User: What surface does this nanobody cover on its target, ATP synthase subunit delta from Myxococcota?

Target: MINGSLAKRYARALMSLAPNAATRDRYLATLGDFTTACKTHDDADPSGESDLINVLDAGHHTLANRRAILHAVLRKVGADPNMVKFFDLVLERGRISGTEQIFLHYRDLADEAAGRIRATVKTASALDPSSTTRIKGALEQATGKTVLLETKVDPELIGGLVAHVGSYTLDRSVRTSLDKLRSSLRS

Starting nanobody: EVQLVESGGGLVQPGGSLRLSCAASGFDIGFGWMSWVRQAPGKGLEWIGRIKNDDEITYNPSLESLVTISRDNSKNTLYLQMNSLRAEDTATYYCARIASYYTGDDPFIYYWGQGTTVTVSS

Computed backbone of the complex, before any changes:
Amino acid sequence: MINGSLAKRYARALMSLAPNAATRDRYLATLGDFTTACKTHDDADPSGESDLINVLDAGHHTLANRRAILHAVLRKVGADPNMVKFFDLVLERGRISGTEQIFLHYRDLADEAAGRIRATVKTASALDPSSTTRIKGALEQATGKTVLLETKVDPELIGGLVAHVGSYTLDRSVRTSLDKLRSSLRS
Amino acid sequence: EVQLVESGGGLVQPGGSLRLSCAASGFDIGFGWMSWVRQAPGKGLEWIGRIKNDDEITYNPSLESLVTISRDNSKNTLYLQMNSLRAEDTATYYCARIASYYTGDDPFIYYWGQGTTVTVSS
């Protein structure tokens, strides 16, 4: 288990290993895929002792054995040599259980470097593609950044649209665009 | 090194069926999310569908009745079955590996192949 300050340091270390934008984003994808693999449960073992994260974190396995298992999984996700070295360091320091927190902090760094910002839009019913495109365009215009838009349906919402955009506070132009969309969603 | 190689394209008559294959190397397709996309001549990319590492599949709603995605982990191969093909299905079809950390409307593709061309014509 690691705190957020420590996870940020590992994320910055990995960012410093990336020589260009393409490699930076490939490391992000590798971290994400590894995090997903760590969360996968084998139904044939209901105890969870064979789960990747428990095997790698288990004190009764030698470091060498845990490294060999780690390398086998990293090969399956297609990690490059620098990613293998990075994960070796994380394992050696006893921090492999913190991989998801490292991933989340690395994602923030990679998005910032790429001029990307994440937004979540919740509505009472599913948005059609044209509405989704309009929201994405309005947010990109208002922020000057590439917007990675995720839409969710929350039937508990009483009308309208709820948007969360990074740490960005809504300005007048974004609010006007969202208000027009909210009006179009009402019958 | 990660490689995706599509095959199985060619000329097919309207109403016909075709099965595309994507051979993967450098990773195990069971540990990642995979997708099929296509590009008709002069058009942008169109997403066909996605399969997750737990075999959950999501399709483009406009294509859902026409296509089936499957995966054979023992052969490290992804498949796209297409039925009742029409002239508008003429395109280059790409196998893609996509990031598992983003499931929204705009998936991040970080590997894809050269594509295989399907032509639907009388």

Model: It covers a mostly helical surface and the neighbouring strands. With each chain numbered sequentially, not by an antibody scheme, CDR1 lies against target Lys76 and Val77, while CDR3 reaches from the helix bearing target Asp33 to the strand bearing Leu148. All structures and binding outcomes here are computed, not measured.

User: Up, down or flat: how does Asp106Glu affect binding?

Model: Up, in the prediction. This CDR3 residue gives up a salt bridge with target Lys136 and now only grazes it, while binder Asp105 gains a backbone hydrogen bond with target Leu149. The benefit may come from the loop settling differently. This variant becomes the current lead.

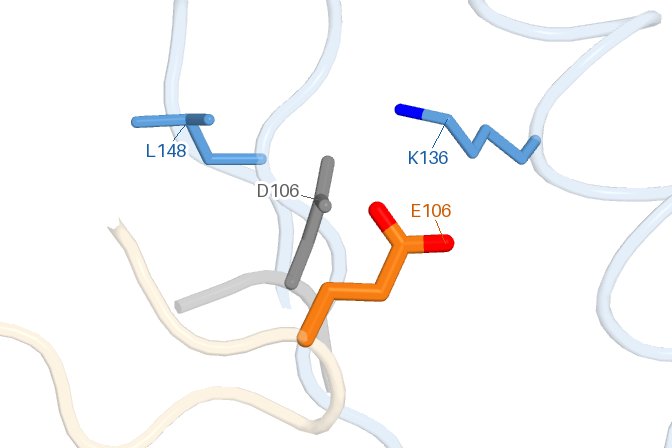
Asp106Glu near target Lys136 and Leu148, with the old side chain gray, the new one orange and target residues blue. In every panel, a dashed line is a polar contact in that particular model; some don't hold up in repeat predictions, and the text doesn't count them.

User: Judge Arg97Tyr: does binding drop?

Model: Yes, predicted binding drops sharply. In CDR3, Arg97 forms a salt bridge with target Asp33 and a hydrogen bond to the backbone of target Val77. The variant cannot be placed reliably, so blaming the lost charge pair is an inference.

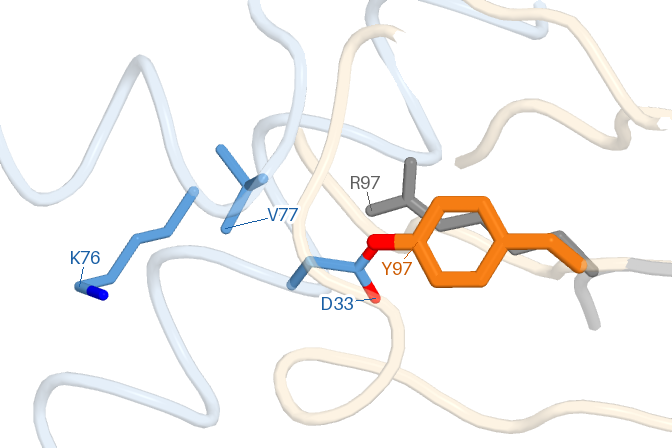
Arg97Tyr laid onto the earlier design's pose, beside target Asp33, Lys76 and Val77.

User: Does Ser100Glu do anything to binding at all?

Model: Yes, it greatly weakens modelled binding. This CDR3 serine hydrogen-bonds to target Thr36. No dependable pose emerges with glutamate, but a longer, acidic side chain plausibly fits poorly so near target Asp33.

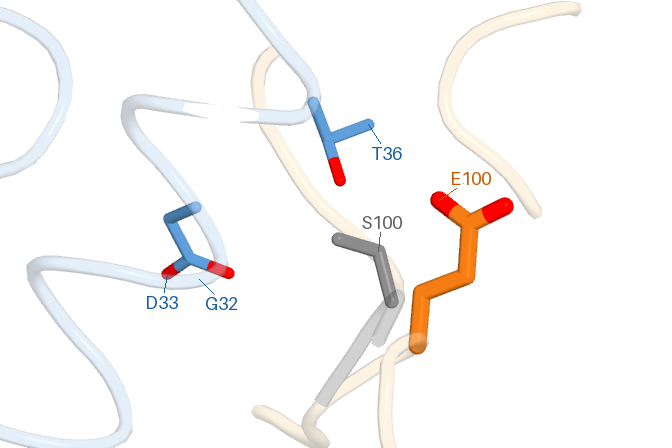
Ser100Glu with target Gly32, Asp33 and Thr36.

User: Which way does Phe31Met move binding?

Model: Down, as computed. The CDR1 ring rests against target Ala37, Lys76 and Val77, and methionine keeps only the last two. Binder Phe108 picks up target Asp25, but that apparently cannot replace the ring's broad packing.

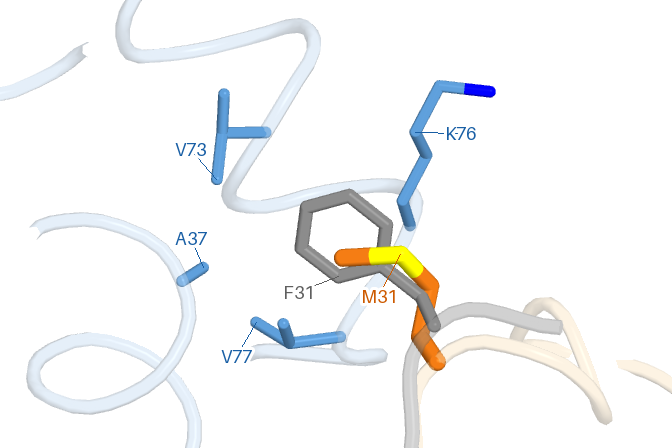
Phe31Met with target Ala37, Val73, Lys76 and Val77.

User: Does binding drop with Gly32Val in the nanobody?

Model: No, it is predicted to climb. Glycine at this CDR1 position has no stable contact, whereas valine packs against target Asp33. Binder Asn53 gains a hydrogen bond to target Thr40, and binder Ser100 settles against target Thr36. The closer fit on this helix seems to outweigh two losses: binder Phe31 leaves target Val77, and binder Asp105 loses its bond to target Leu149. Val32 joins Glu106 in the current lead.

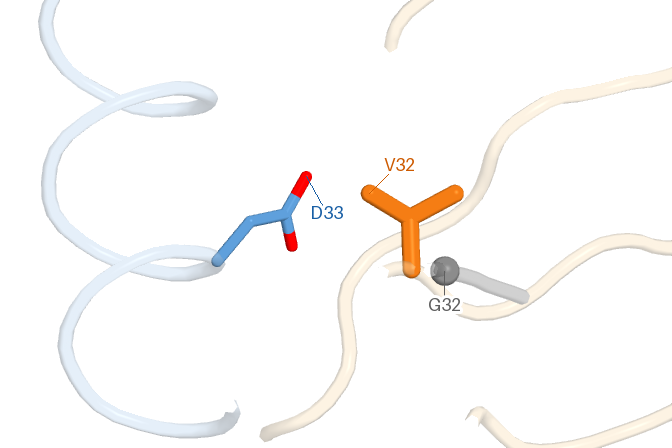
Gly32Val beside target Asp33.

User: Does Asp105Pro make any difference?

Model: Yes, it strengthens predicted binding. This CDR3 position trades a hydrogen bond to target Thr151 for packing against target Thr132, while binder Tyr102 loses touch with target Arg118. Proline restricts the backbone and may hold the loop in a useful shape. The mutation is carried forward.

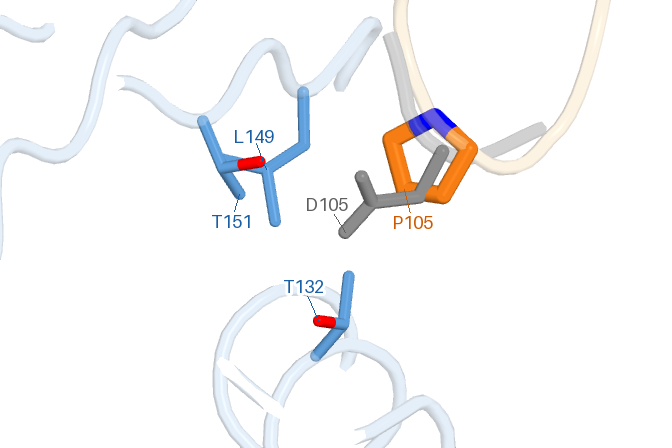
Asp105Pro with target Thr132, Leu149 and Thr151.

User: Up, down or flat for Phe27Gln?

Model: Down, by the prediction. The CDR1 phenylalanine lies against target Val77, whereas glutamine merely brushes target Arg75, Lys76 and Gly78. Losing a hydrophobic pairing is the likely cost.

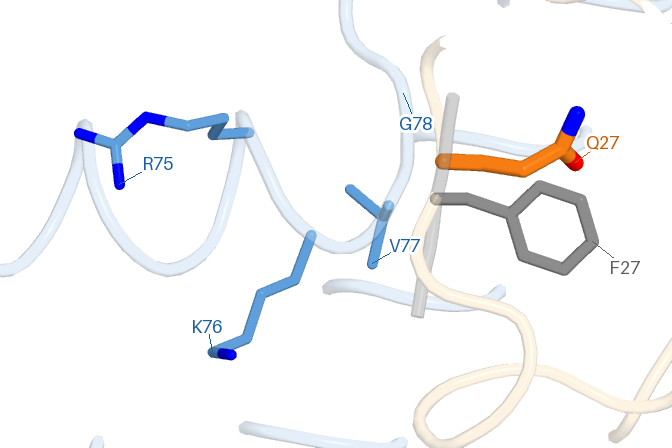
Phe27Gln with target Arg75, Lys76, Val77 and Gly78.

User: Judge Arg97Tyr again, now on the current lead: does binding drop?

Model: Yes, computed binding falls steeply. Tyrosine hydrogen-bonds to both of arginine's partners, target Asp33 and the Val77 backbone, and packs against Asp33, but cannot form a salt bridge. The pose shifts, parting binder Val32 from target Asp33 and binder Tyr110 from target Leu28. Hydrogen bonds seem a poor substitute for the positive charge.

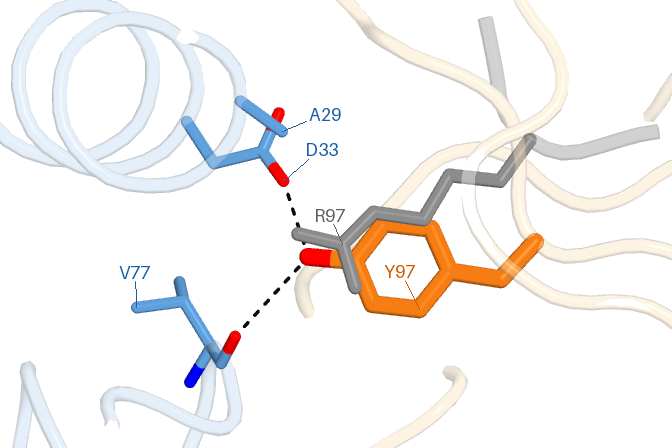
Arg97Tyr with target Ala29, Asp33 and Val77.

User: Does Glu106Tyr do anything?

Model: Not really, it is predicted to be neutral. Tyrosine keeps glutamate's contact with target Lys136, adds packing against target Thr132 and Thr133, and hydrogen-bonds to the latter. These extra contacts bring no clear benefit, so Glu106 stays.

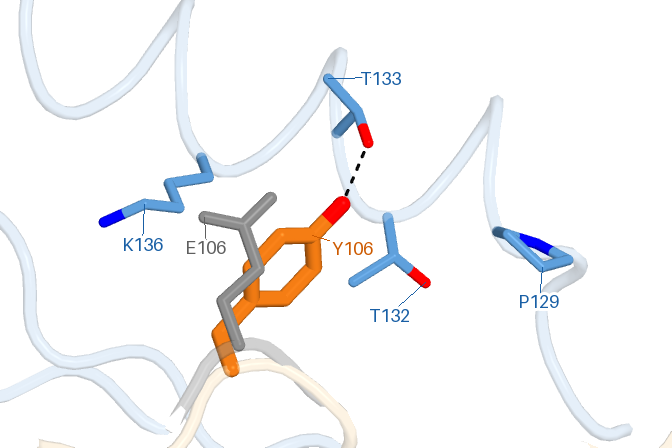
Glu106Tyr with target Pro129, Thr132, Thr133 and Lys136.

User: How does Tyr102Phe affect binding: up, down or flat?

Model: Flat, as modelled. Either ring at this CDR3 position lies along target Leu148, Leu149 and Glu150. Only tyrosine hydrogen-bonds to the Leu149 backbone, so that bond looks dispensable. The current lead keeps tyrosine.

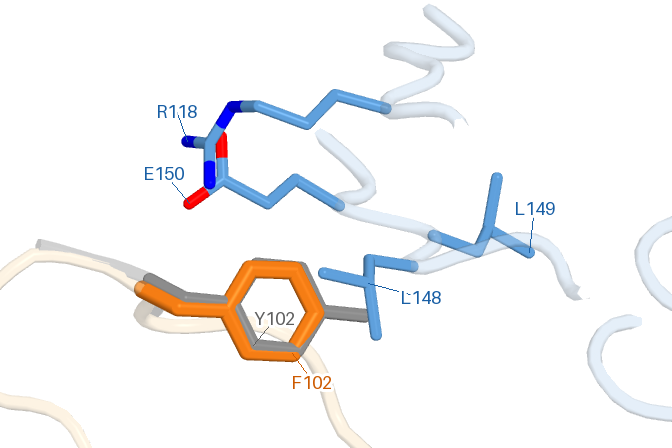
Tyr102Phe with target Arg118, Leu148, Leu149 and Glu150.

User: Does binding fall with Phe108Asp?

Model: Yes, the predicted fall is large. This CDR3 ring packs against target Arg116 and Leu148, while aspartate instead forms a salt bridge with target Arg118. Other contacts rearrange: binder Val32 moves from target Asp33 to Val77, and binder Tyr101 replaces Tyr110 against target Leu28. The new charge pair apparently cannot repay the lost packing.

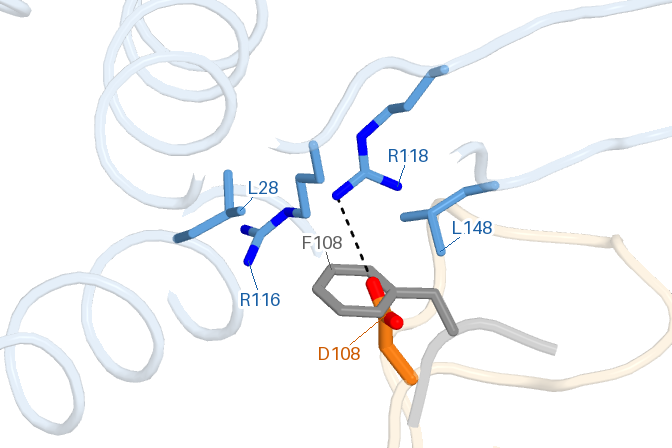
Phe108Asp with target Leu28, Arg116, Arg118 and Leu148.

User: Does Ile98Val change binding at all?

Model: Not really, computed binding is about the same. Either residue at this CDR3 position only skims target Asp33, so one methyl group probably matters little. Ile98 remains.

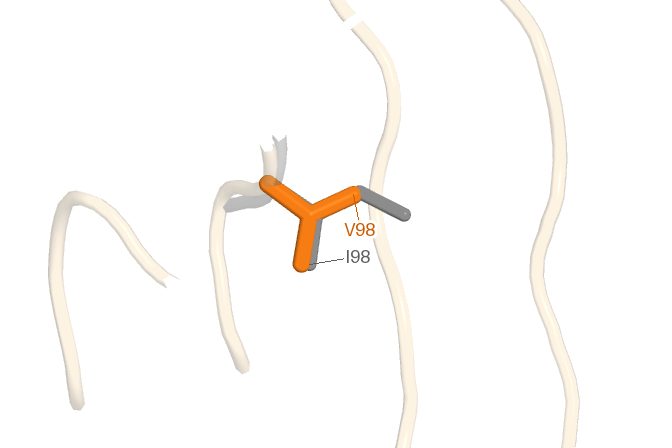
Ile98Val, with no target residue close enough to draw.

User: Is Tyr102Asn up, down or flat?

Model: Down, in the prediction. Asparagine touches and hydrogen-bonds to target Glu150 but loses the ring's contacts with Leu148 and Leu149. Binder Phe108 also leaves target Leu148. The small polar side chain probably covers too little of the strand.

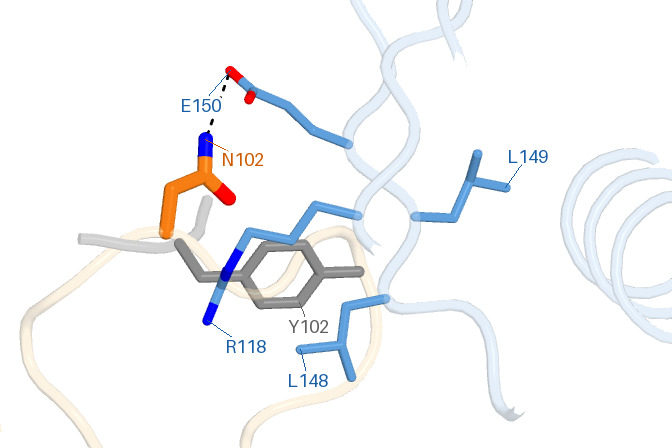
Tyr102Asn with target Arg118, Leu148, Leu149 and Glu150.

User: Judge Phe31Asp: does binding drop?

Model: Yes, modelled binding drops a long way. Both residues pack against target Lys76, and binder Tyr101 even gains target Leu28, so the contacts don't explain it. Taken with Phe31Met, it suggests that this position prefers a large hydrophobic ring.

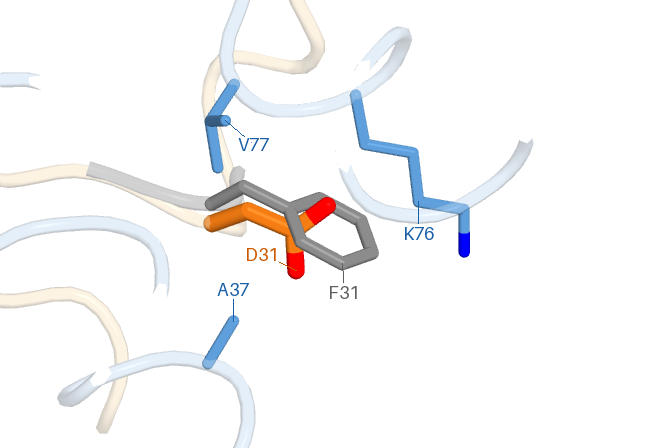
Phe31Asp with target Ala37, Lys76 and Val77.

User: Does Glu106Arg have any effect?

Model: Yes, it weakens predicted binding. Both side chains lie against target Lys136, but arginine brings like charges together. Repulsion is a plausible cause, although the tolerated tyrosine suggests that a negative charge is not required.

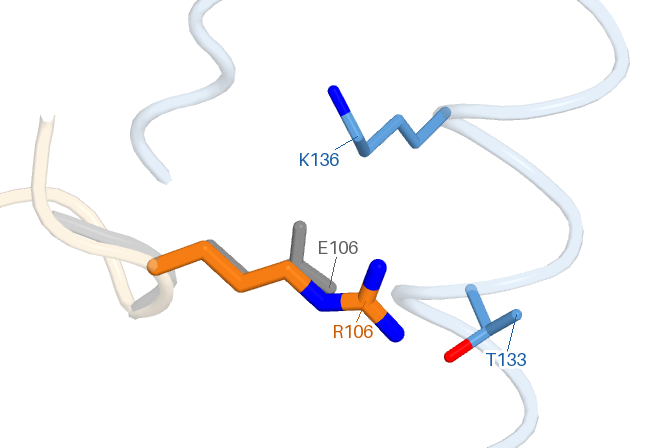
Glu106Arg with target Thr133 and Lys136.

User: Which way does binding go with Ser100Arg?

Model: Far down, as computed. Serine hydrogen-bonds to target Asp33, Thr36 and the Gly32 backbone. Arginine packs against Asp33 and Thr36 but keeps only the Thr36 bond. Binder Phe31 gains target Ala37, yet binder Asn53, Glu106 and Phe108 lose target Thr40, Lys136 and Leu148, respectively. Since long side chains of either charge fare badly, size is the likely problem.

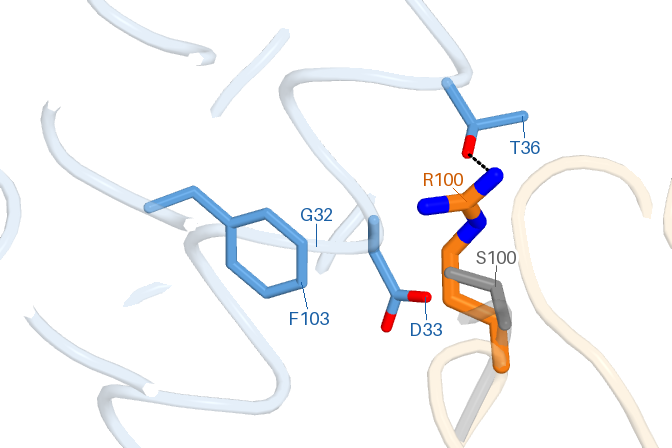
Ser100Arg with target Gly32, Asp33, Thr36 and Phe103.

User: Does Tyr102Lys lower binding?

Model: Yes, markedly, according to the prediction. Of tyrosine's partners, target Leu148, Leu149 and Glu150, lysine retains only Glu150. Binder Tyr101 and Glu106 lose target Arg107 and Lys136, respectively, and binder Ser100 now bonds to target Thr36 through its backbone. A flexible, charged chain seems unable to stand in for a flat ring.

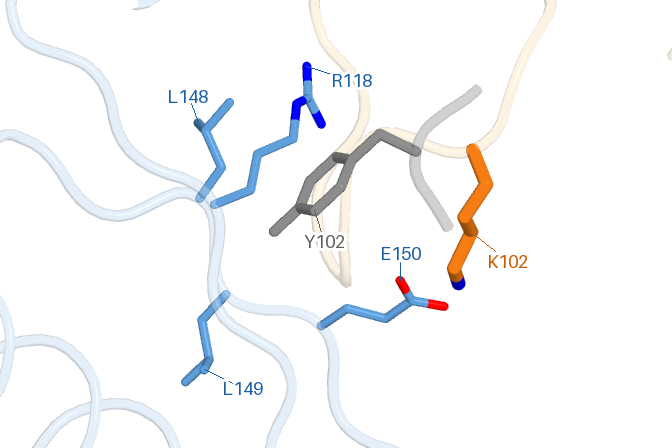
Tyr102Lys with target Arg118, Leu148, Leu149 and Glu150.

User: Which design comes out best overall?

Model: The one carrying Gly32Val, Asp105Pro and Asp106Glu. It is predicted to bind far better than the start, with a confidently modelled interface.

Its sequence: EVQLVESGGGLVQPGGSLRLSCAASGFDIGFVWMSWVRQAPGKGLEWIGRIKNDDEITYNPSLESLVTISRDNSKNTLYLQMNSLRAEDTATYYCARIASYYTGPEPFIYYWGQGTTVTVSS

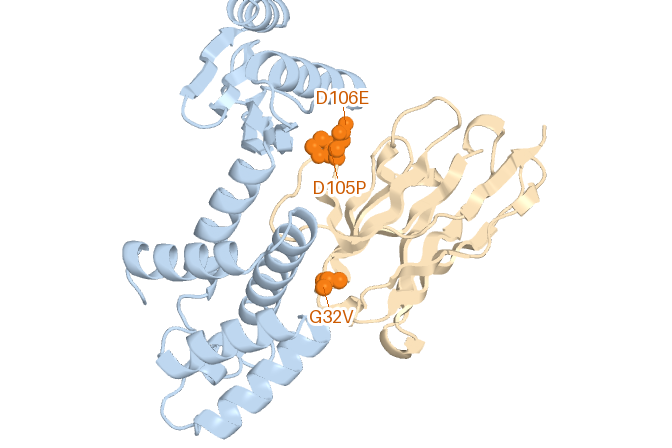
The final complex, with the target pale blue, the binder pale orange and side chains that differ from the start as orange spheres.

User: What does this target want from a binder?

Model: At the helix bearing target Asp33 and Thr36, the predictions favor binder Arg97 for its salt bridge, small, polar Ser100 for hydrogen bonds, and Val32 for compact packing. On either side they favor aromatic rings: binder Phe27 and Phe31 against target Val77 and Lys76, and binder Phe108 with tyrosine or phenylalanine at 102 over target Leu148. Near target Thr132 and Lys136, they prefer proline at binder position 105 and glutamate or tyrosine at 106.

They argue against replacing those rings with polar or charged side chains, removing the charge at binder position 97, adding bulk at 100, or placing a positive charge at 106.